# Designing an antibody Fv against ribosomal protein bS18

The target is small ribosomal subunit protein bS18 from Nitrobacter winogradskyi: MADAGARRPFFRRRKTCPFTGANAPKIDYKDSKLLMRYVSERGKIVPSRITAVSAKKQRELARAVKRARFLGLLPYVIR

The starting Fv, numbered sequentially along each chain, is: VH: QVQLQQSGPRLVRPSQTLSLTCAISGDSVGSELAIWSWIRQSPSRGLEWLGRTVLLEKWENKYAVSVESRITVNPDTSRNQFTLQLNSVTPEDTALYYCARIALPEDSDDRYFYWGQGTLVTVSS VL: QSALTQPASVSGSPGQSITISCTGTSSDVGGGNDVHWYQQHPDKAPKVLLYEDNKLYSGVSSRFSGSKSGNTASLTISGLQAEDQADYHCQSRDSGGEWVFGGGTKLTVL

Predicted complex (target, then binder):
């Protein structure tokens, strides 16, 4: 089961990376709302097999989450 | 190489404001992904974090609950420094005060840690 | 009243290995928050030894190592040397983002 956690319902299974394309949102460590959509309630980044995030964008997302946590913008554990 | 140089009075009277300055060389106080903190150390309480400032869209502060009603941390980009103000001091505020910088450089996952040399502040009549 | 619990003192002889514990709660160490370790010699500012649980800071001997399990982090010093005699502090963050320190451990090298 591809469950992201109790605070967020299941991601719909996607066929393409949500961060590629002309209107794709930018991965920004200051944008905690965006990052929270890709972090489970246990504080782990949701696997790319669930989000369809590309390998390149998954690395960018991980880096952004790490920076947000470093600055205190994003908790390690949401519960 | 980053260095933090502290300055300020060593003796402060009860009820007055303790003011300390941390001057920065080798970096800008406005640099991205840097946390500028004040920590104090006493025999009875050990190391105690007081608060910090960070530059996001604007300067944002966070203070320890124990001092939040009395503390202000101010960055000063024109002088490249940041300051501590602690109001209404008592002898219990006697401690060795440190400024510190922890940074995560834009191109690195490594942390960079720097501490000032420390300033012993005595609060007494 | 430190948020993280460390033994007040530890001792060992040159060449031995020693371990210093740092125990918190599910809201800090047990919540996955990073643990940093600092060494402090008399009259000196603390200096970082390890960051993010087990990462060795630049210029620090590989005799220092770290681990974390549950609510407890550990600093291990192998091949103990006289210069290791110092105070050791652990530090993490609580769920609110405040820094929390251990009470410190005085290491005596016999």
């Amino acid at each position: 089961m591809a469950d992201a956690g109790a605070r967020r319902p299941f991601f719909r299974r996607r066929k393409t990376c949500p961060f590629t394309g002309a209107n794709a949102p930018k991965i920004d460590y200051k944008d905690s709302k965006l990052l929270m959509r890709y972090v489970s309630e246990r504080g782990k980044i949701v696997p790319s097999r669930i989000t369809a995030v590309s390998a390149k964008k998954q690395r960018e997302l991980a880096r952004a989450v790490k920076r947000a946590r470093f600055l205190g913008l994003l908790p390690y554990v949401i519960r | 190489q980053v260095q933090l140089q502290q300055s300020g009075p060593r003796l402060v009277r009860p009820s007055q404001t303790l003011s300390l300055t941390c001057a920065i060389s080798g970096d800008s106080v406005g640099s991205e992904l840097a946390i500028w903190s004040w920590i104090r150390q006493s025999p009875s309480r050990g190391l105690e974090w007081l608060g910090r400032t960070v530059l996001l869209e604007k300067w944002e502060n966070k203070y320890a609950v124990s001092v939040e009603s009395r503390i202000t941390v101010n960055p000063d980009t024109s002088r490249n420094q940041f300051t501590l103000q602690l109001n209404s001091v008592t002898p219990e505020d006697t401690a060795l005060y440190y400024c510190a910088r922890i940074a995560l450089p834009e191109d690195s996952d490594d942390r960079y840690f720097y501490w000032g040399q420390g300033t012993l502040v005595t609060v007494s009549s | 009243q430190s948020a993280l619990t460390q033994p007040a003192s530890v001792s060992g002889s040159p060449g031995q290995s020693i371990t210093i514990s740092c125990t918190g709660t599910s809201s800090d160490v047990g919540g996955g928050n990073d643990v940093h370790w600092y060494q402090q010699h008399p009259d000196k500012a603390p200096k970082v030894l390890l960051y993010e649980d087990n990462k060795l800071y630049s210029g620090v001997s590989s005799r220092f190592s770290g681990s974390k399990s549950g609510n407890t982090a550990s600093l291990t010093i192998s091949g103990l040397q006289a210069e290791d005699q110092a105070d050791y502090h652990c530090q993490s963050r609580d769920s609110g983002g405040e820094w929390v320190f251990g009470g410190g451990t005085k290491l005596t090298v016999l």

Nothing here is measured: every structure and outcome is a computed prediction.

## VH isoleucine 35 to tyrosine, leucine 56 to isoleucine, glutamate 106 to glutamine; VL lysine 55 to tyrosine

Problem: How do these mutations, spread over four CDR loops, compare with the start?

Solution: The mutant underperforms badly in silico. Originally, VH Ile35 and Leu56 cover target Phe70, Leu71 and Leu73, while VH Glu106 pairs with target Arg67. The mutant cannot be placed reliably, leaving the cause unclear. The start remains the running best.

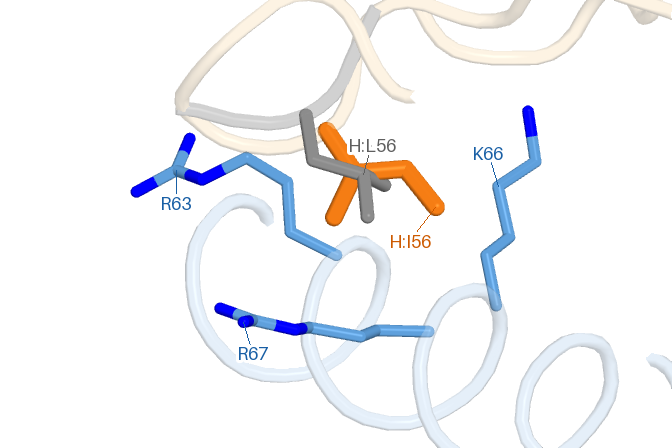
VH leucine 56 to isoleucine, old binder overlaid on the new pose: old side chain gray, new orange, target Arg63, Lys66 and Arg67 blue. Dashes in these pictures mark polar contacts in a single prediction; the text goes by what most predictions agree on, which may be fewer bonds.

## VH isoleucine 35 to valine, arginine 52 to methionine, alanine 103 to isoleucine, aspartate 109 to glutamine

Problem: What happens with fewer charges in the VH loops?

Solution: This mutant is expected to be a weaker binder and is dropped. The shorter VH Val35 keeps target Leu71 but loses Phe70, and neutral VH Gln109 gives up the salt bridge to target Arg63. Either loss may outweigh the closer fit of VH Met52 against target Leu71.

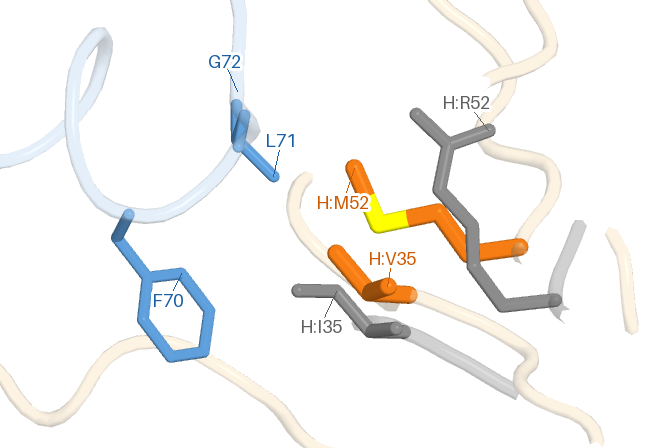
VH isoleucine 35 to valine and arginine 52 to methionine, with target Phe70, Leu71 and Gly72.

## VH glutamate 32 to lysine, isoleucine 102 to valine, aspartate 109 to glycine, arginine 111 to glutamate

Problem: Do charge reversals in CDR-H1 and CDR-H3 matter?

Solution: The mutant ties in silico and is not kept. VH Lys32 loses glutamate's contacts with target Tyr29 and Lys30. VH Gly109 trades the bridge to target Arg63 for a backbone hydrogen bond to Lys66. New VL contacts with target Tyr76 and Val77 may compensate.

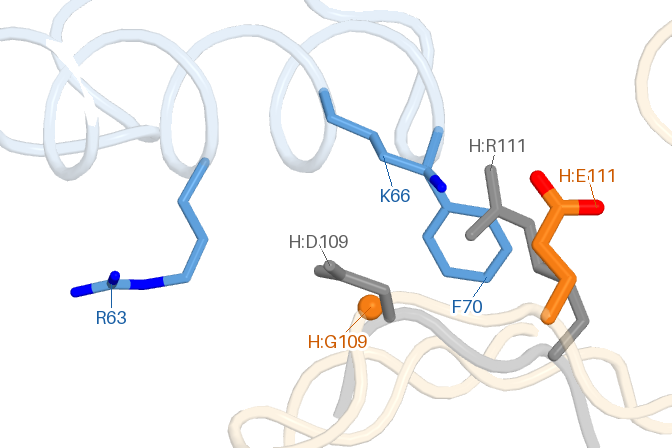
VH aspartate 109 to glycine and arginine 111 to glutamate, with target Arg63, Lys66 and Phe70.

## VH alanine 34 to valine, alanine 103 to arginine, arginine 111 to tyrosine

Problem: What does reshaping CDR-H1 and CDR-H3 around target Phe70 do?

Solution: The mutant is expected to be a stronger binder and becomes the running best. VH Tyr111 meets target Phe70 as arginine does, perhaps suiting its ring better; VH Val34 and Arg103 only graze it. VH Val54 and Leu104 gain contacts with target Leu71 and Lys66, respectively. No mutation earns sole credit.

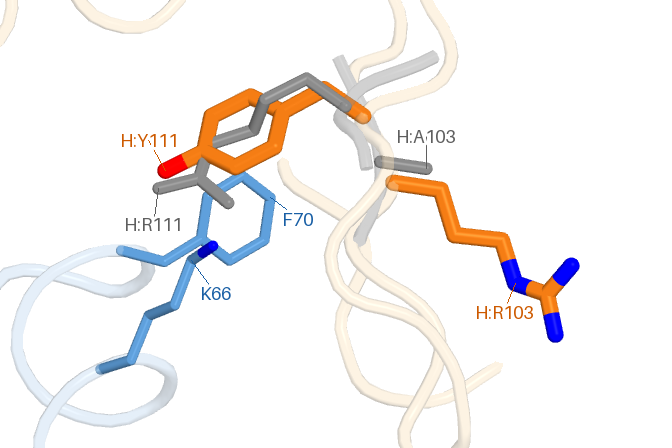
VH arginine 111 to tyrosine and alanine 103 to arginine, with target Lys66 and Phe70.

## VH glutamate 57 to aspartate, aspartate 109 to glycine; VL glycine 96 to serine

Problem: What if a CDR-H2 acid shortens and a CDR-H3 acid disappears?

Solution: Predicted binding holds level, so the running best stands. VH Asp57 turns a glancing contact with target Lys30 into a salt bridge, while VH Gly109 surrenders bridges to target Lys66 and Arg67. Gains and losses plausibly cancel.

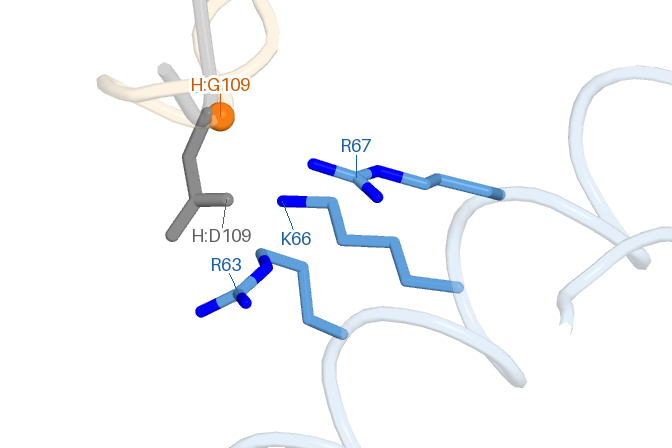
VH aspartate 109 to glycine, with target Arg63, Lys66 and Arg67.

## VH glutamate 106 to lysine, aspartate 109 to glycine; VL aspartate 34 to proline, glycine 96 to serine

Problem: How does a less acidic CDR-H3 fare beside the target's basic helix?

Solution: It slightly outperforms in silico, and all four mutations carry forward. VH Lys106 keeps the backbone hydrogen bond to target Arg67 and adds packing, presumably through its long aliphatic stem. In CDR-L1, VL Pro34 rests against target Tyr76, replacing a hydrogen bond. VL Ser96 makes no lasting contact.

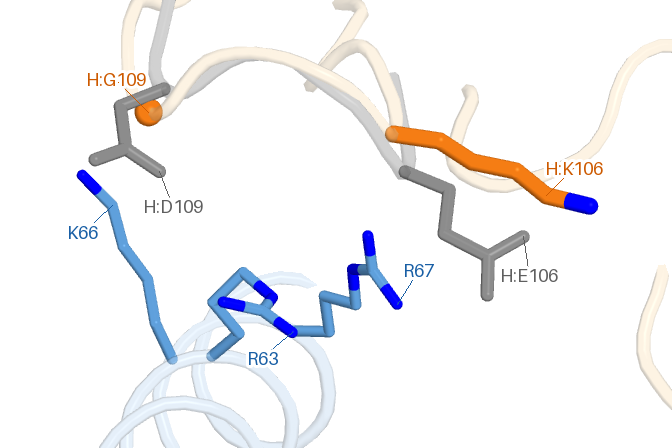
VH aspartate 109 to glycine and glutamate 106 to lysine, with target Arg63, Lys66 and Arg67.

## VH isoleucine 102 to valine, serine 108 to threonine; VL leucine 56 to arginine, glycine 97 to phenylalanine

Problem: What follows from a new ring in CDR-L3?

Solution: The mutant matches the running best in silico and is set aside. VL Phe97 reaches target Gly72, Leu74 and Pro75, which glycine misses, but lost hydrogen bonds to target Tyr29 and Phe70 may offset that.

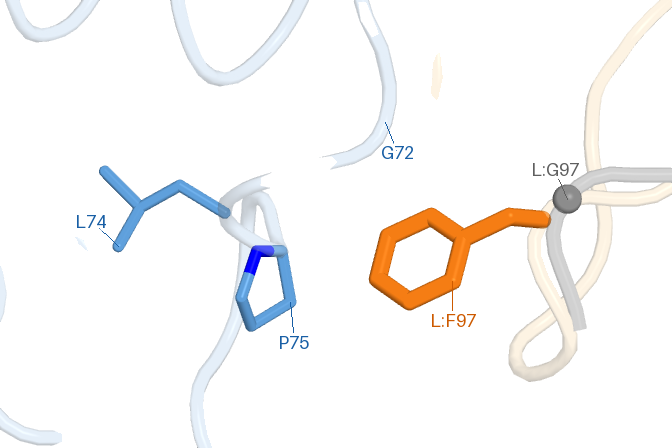
VL glycine 97 to phenylalanine, with target Gly72, Leu74 and Pro75.

## VH glutamate 32 to tyrosine, lysine 106 to aspartate; VL asparagine 33 to valine, lysine 55 to tyrosine

Problem: What if two lysines facing the basic helix go?

Solution: This mutant is expected to be a much weaker binder and is discarded. VH Asp106 only brushes target Arg67, and VH Leu104 loses target Lys66 and Arg67. VH Tyr32 swaps a hydrogen bond to target Tyr29 for packing. Complementary charge apparently cannot guarantee a good fit.

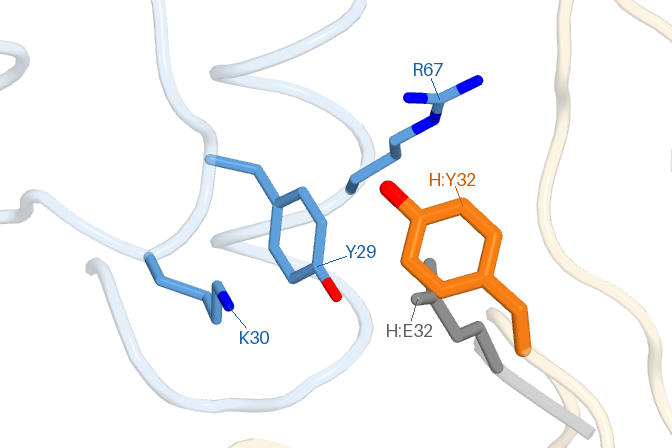
VH glutamate 32 to tyrosine, with target Tyr29, Lys30 and Arg67.

## VH glutamate 32 to alanine, isoleucine 35 to phenylalanine, isoleucine 102 to valine, leucine 104 to glutamate

Problem: Can an acid replace the CDR-H3 leucine?

Solution: The mutant draws level in silico and is not adopted. VH Glu104 retains packing against target Arg67 and Phe70 while bridging to Lys66 and Arg67. VH Phe35 adds target Leu71, but VH Val102 and Tyr111 loosen on target Phe70, possibly cancelling the gains.

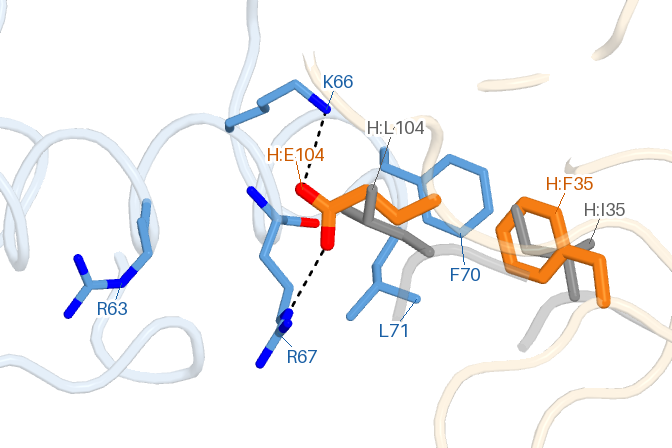
VH leucine 104 to glutamate and isoleucine 35 to phenylalanine, with target Lys66, Arg67, Phe70 and Leu71.

## VH lysine 106 to glutamate; VL glycine 31 to alanine, serine 96 to glycine

Problem: What do two reversions and a CDR-L1 methyl group do?

Solution: The mutant probably underperforms in silico, so the running best stays. VH Glu106 gains a salt bridge to target Arg67 but loses the packing and backbone hydrogen bond, which may matter more. Contacts at both VL positions are unchanged.

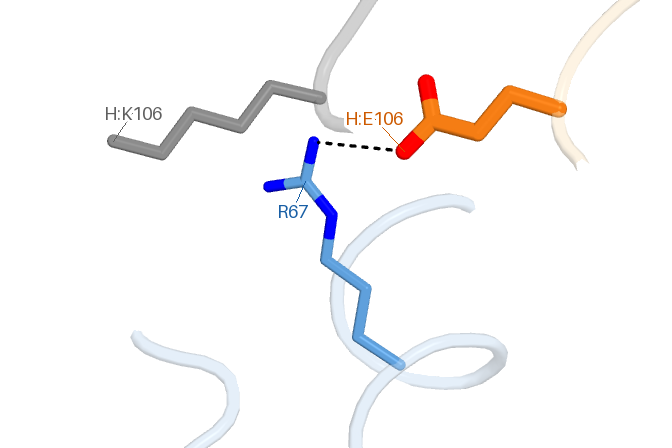
VH lysine 106 to glutamate, old binder overlaid on the new pose, with target Arg67.

## VH valine 34 to alanine, leucine 104 to aspartate; VL glycine 31 to valine, glutamate 52 to aspartate

Problem: Does aspartate behave like glutamate at VH position 104?

Solution: This mutant underperforms heavily in silico and is dropped. VH Asp104 bridges to target Arg67 but loses Lys66, perhaps through shorter reach. VH Leu33, Val54 and Tyr111 also shed helix contacts, although VL Asp52 still pairs with target Lys66. The accompanying mutations may share the blame.

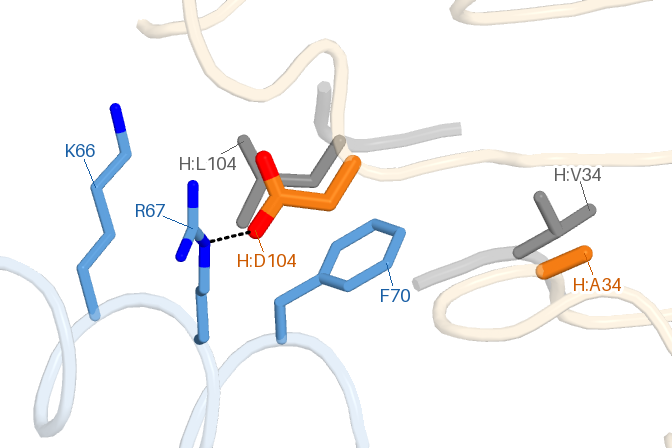
VH leucine 104 to aspartate and valine 34 to alanine, with target Lys66, Arg67 and Phe70.

## VH glutamate 57 to aspartate, isoleucine 102 to valine, aspartate 110 to glutamate; VL glycine 97 to phenylalanine

Problem: How does the CDR-L3 ring fare in different company?

Solution: The mutant is expected to be a slightly stronger binder and becomes the running best. VL Phe97 again covers target Gly72, Leu74 and Pro75. VH Asp57 and Val102 preserve contacts with target Lys30 and Phe70, and VH Glu110 makes no steady contact. Since the earlier ring-bearing mutant only ties, the ring alone does not explain the gain.

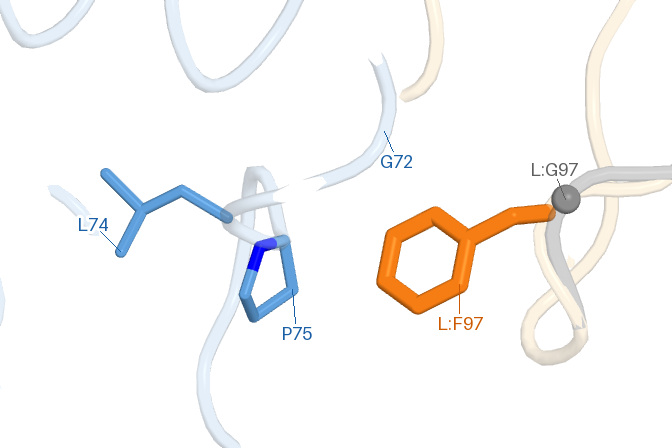
VL glycine 97 to phenylalanine, with target Gly72, Leu74 and Pro75.

## VH isoleucine 35 to methionine; VL glycine 32 to glutamate, asparagine 33 to glutamate, proline 34 to valine

Problem: Does a more acidic CDR-L1 suit this target?

Solution: The mutant underperforms in silico and is discarded. VL Glu32 gains a salt bridge to target Lys44, VL Glu33 settles against target Tyr76, and VH Met35 reaches target Leu71 as VH Val54 leaves it. These contacts do not explain the decline.

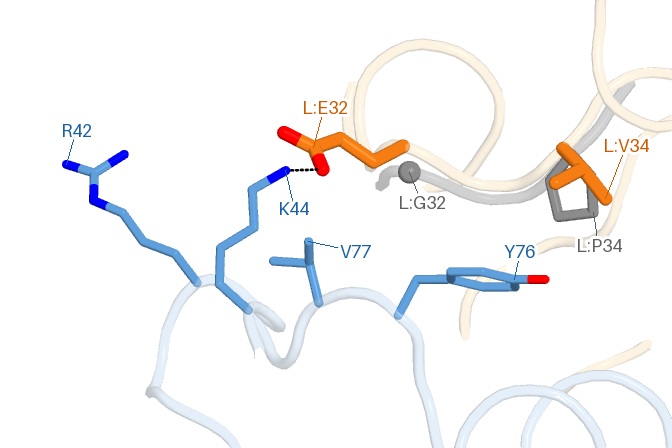
VL glycine 32 to glutamate and proline 34 to valine, with target Lys44, Tyr76 and Val77.

## VH glycine 109 to aspartate, tyrosine 111 to leucine; VL arginine 93 to serine, phenylalanine 97 to alanine

Problem: What happens when CDR-L3 side chains shrink?

Solution: Predicted binding hardly moves, and the running best stays. VL Ser93 loses target Arg69 and Tyr76, and VL Ala97 only skims the surface. Neighboring VL residues pick up target Pro75 and Tyr76, perhaps compensating, while VH Leu111 still covers target Phe70.

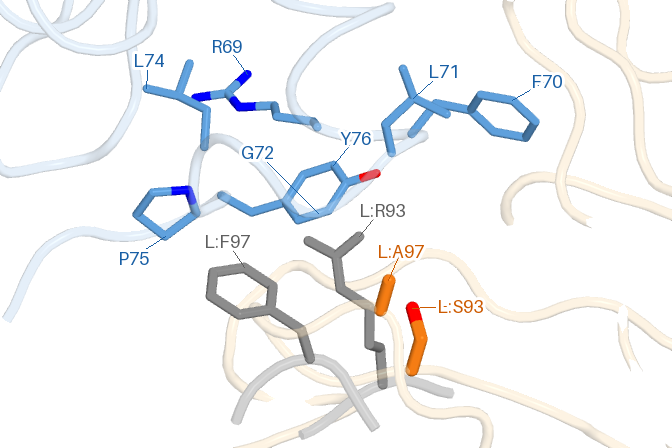
VL phenylalanine 97 to alanine and arginine 93 to serine, with target Arg69, Gly72, Pro75 and Tyr76.

## VH valine 54 to methionine, valine 102 to methionine, leucine 104 to methionine; VL lysine 55 to glutamate

Problem: What do three methionines and a CDR-L2 charge reversal change?

Solution: The mutant ties in silico and is not kept. The flexible methionines reproduce the old packing against the target helix. VL Glu55 removes a positive charge beside target Lys66, but VL Glu52 loses its salt bridge there, possibly an even trade.

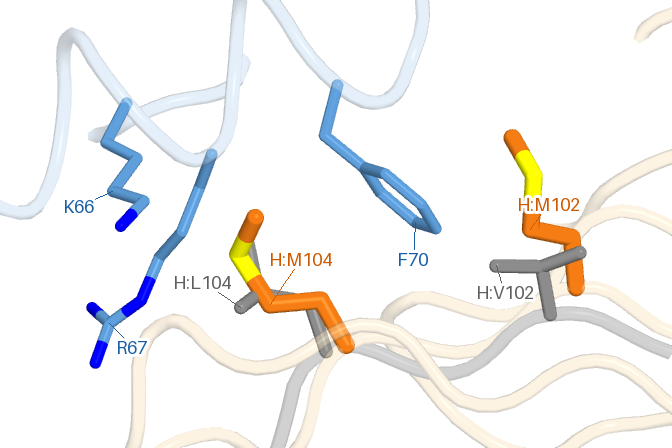
VH leucine 104 and valine 102 to methionine, with target Lys66, Arg67 and Phe70.

## What the predictions favor

The overall best design is the mutant that introduces VH Asp57, Val102 and Glu110 with VL Phe97. It far outperforms the start in silico, with moderate confidence in its modelled interface.

Its sequence is: VH: QVQLQQSGPRLVRPSQTLSLTCAISGDSVGSELVIWSWIRQSPSRGLEWLGRTVLLDKWENKYAVSVESRITVNPDTSRNQFTLQLNSVTPEDTALYYCARVRLPKDSGEYYFYWGQGTLVTVSS VL: QSALTQPASVSGSPGQSITISCTGTSSDVGGGNPVHWYQQHPDKAPKVLLYEDNKLYSGVSSRFSGSKSGNTASLTISGLQAEDQADYHCQSRDSSFEWVFGGGTKLTVL

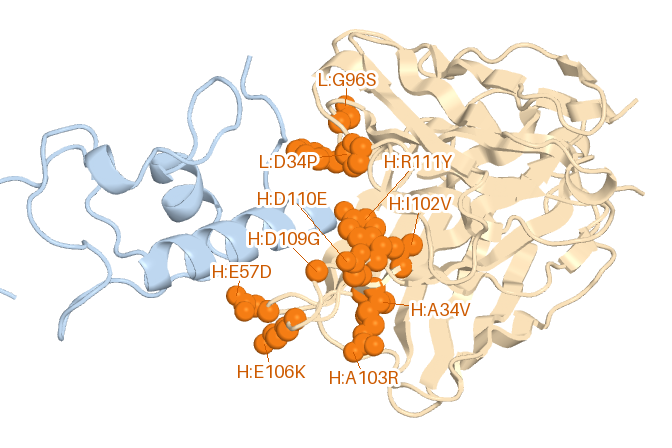
The final complex, target pale blue and binder pale orange, with mutated side chains as orange spheres.

The predictions favor nonpolar or aromatic cover for target Phe70, Leu71 and Leu73, supplied by VH Leu33, Ile35, Val54, Leu56, Val102, Leu104 and Tyr111. At target Lys66 and Arg67, they favor packing from a sufficiently long side chain at VH 104, plus backbone hydrogen bonds from VH Lys106 and Gly109.

Acids fit at VH 57 and VL 52, opposite target Lys30 and Lys66. VL Pro34, Arg93 and Phe97 cover the target loop from Gly72 to Tyr76, though the arginine and phenylalanine appear replaceable.

The predictions caution against aspartate at VH 104 or 106, tyrosine at VH 35 or VL 55, and a glutamate-rich CDR-L1, although each appears only alongside other mutations. On this basic surface, they favor preserving close packing over simply adding acids.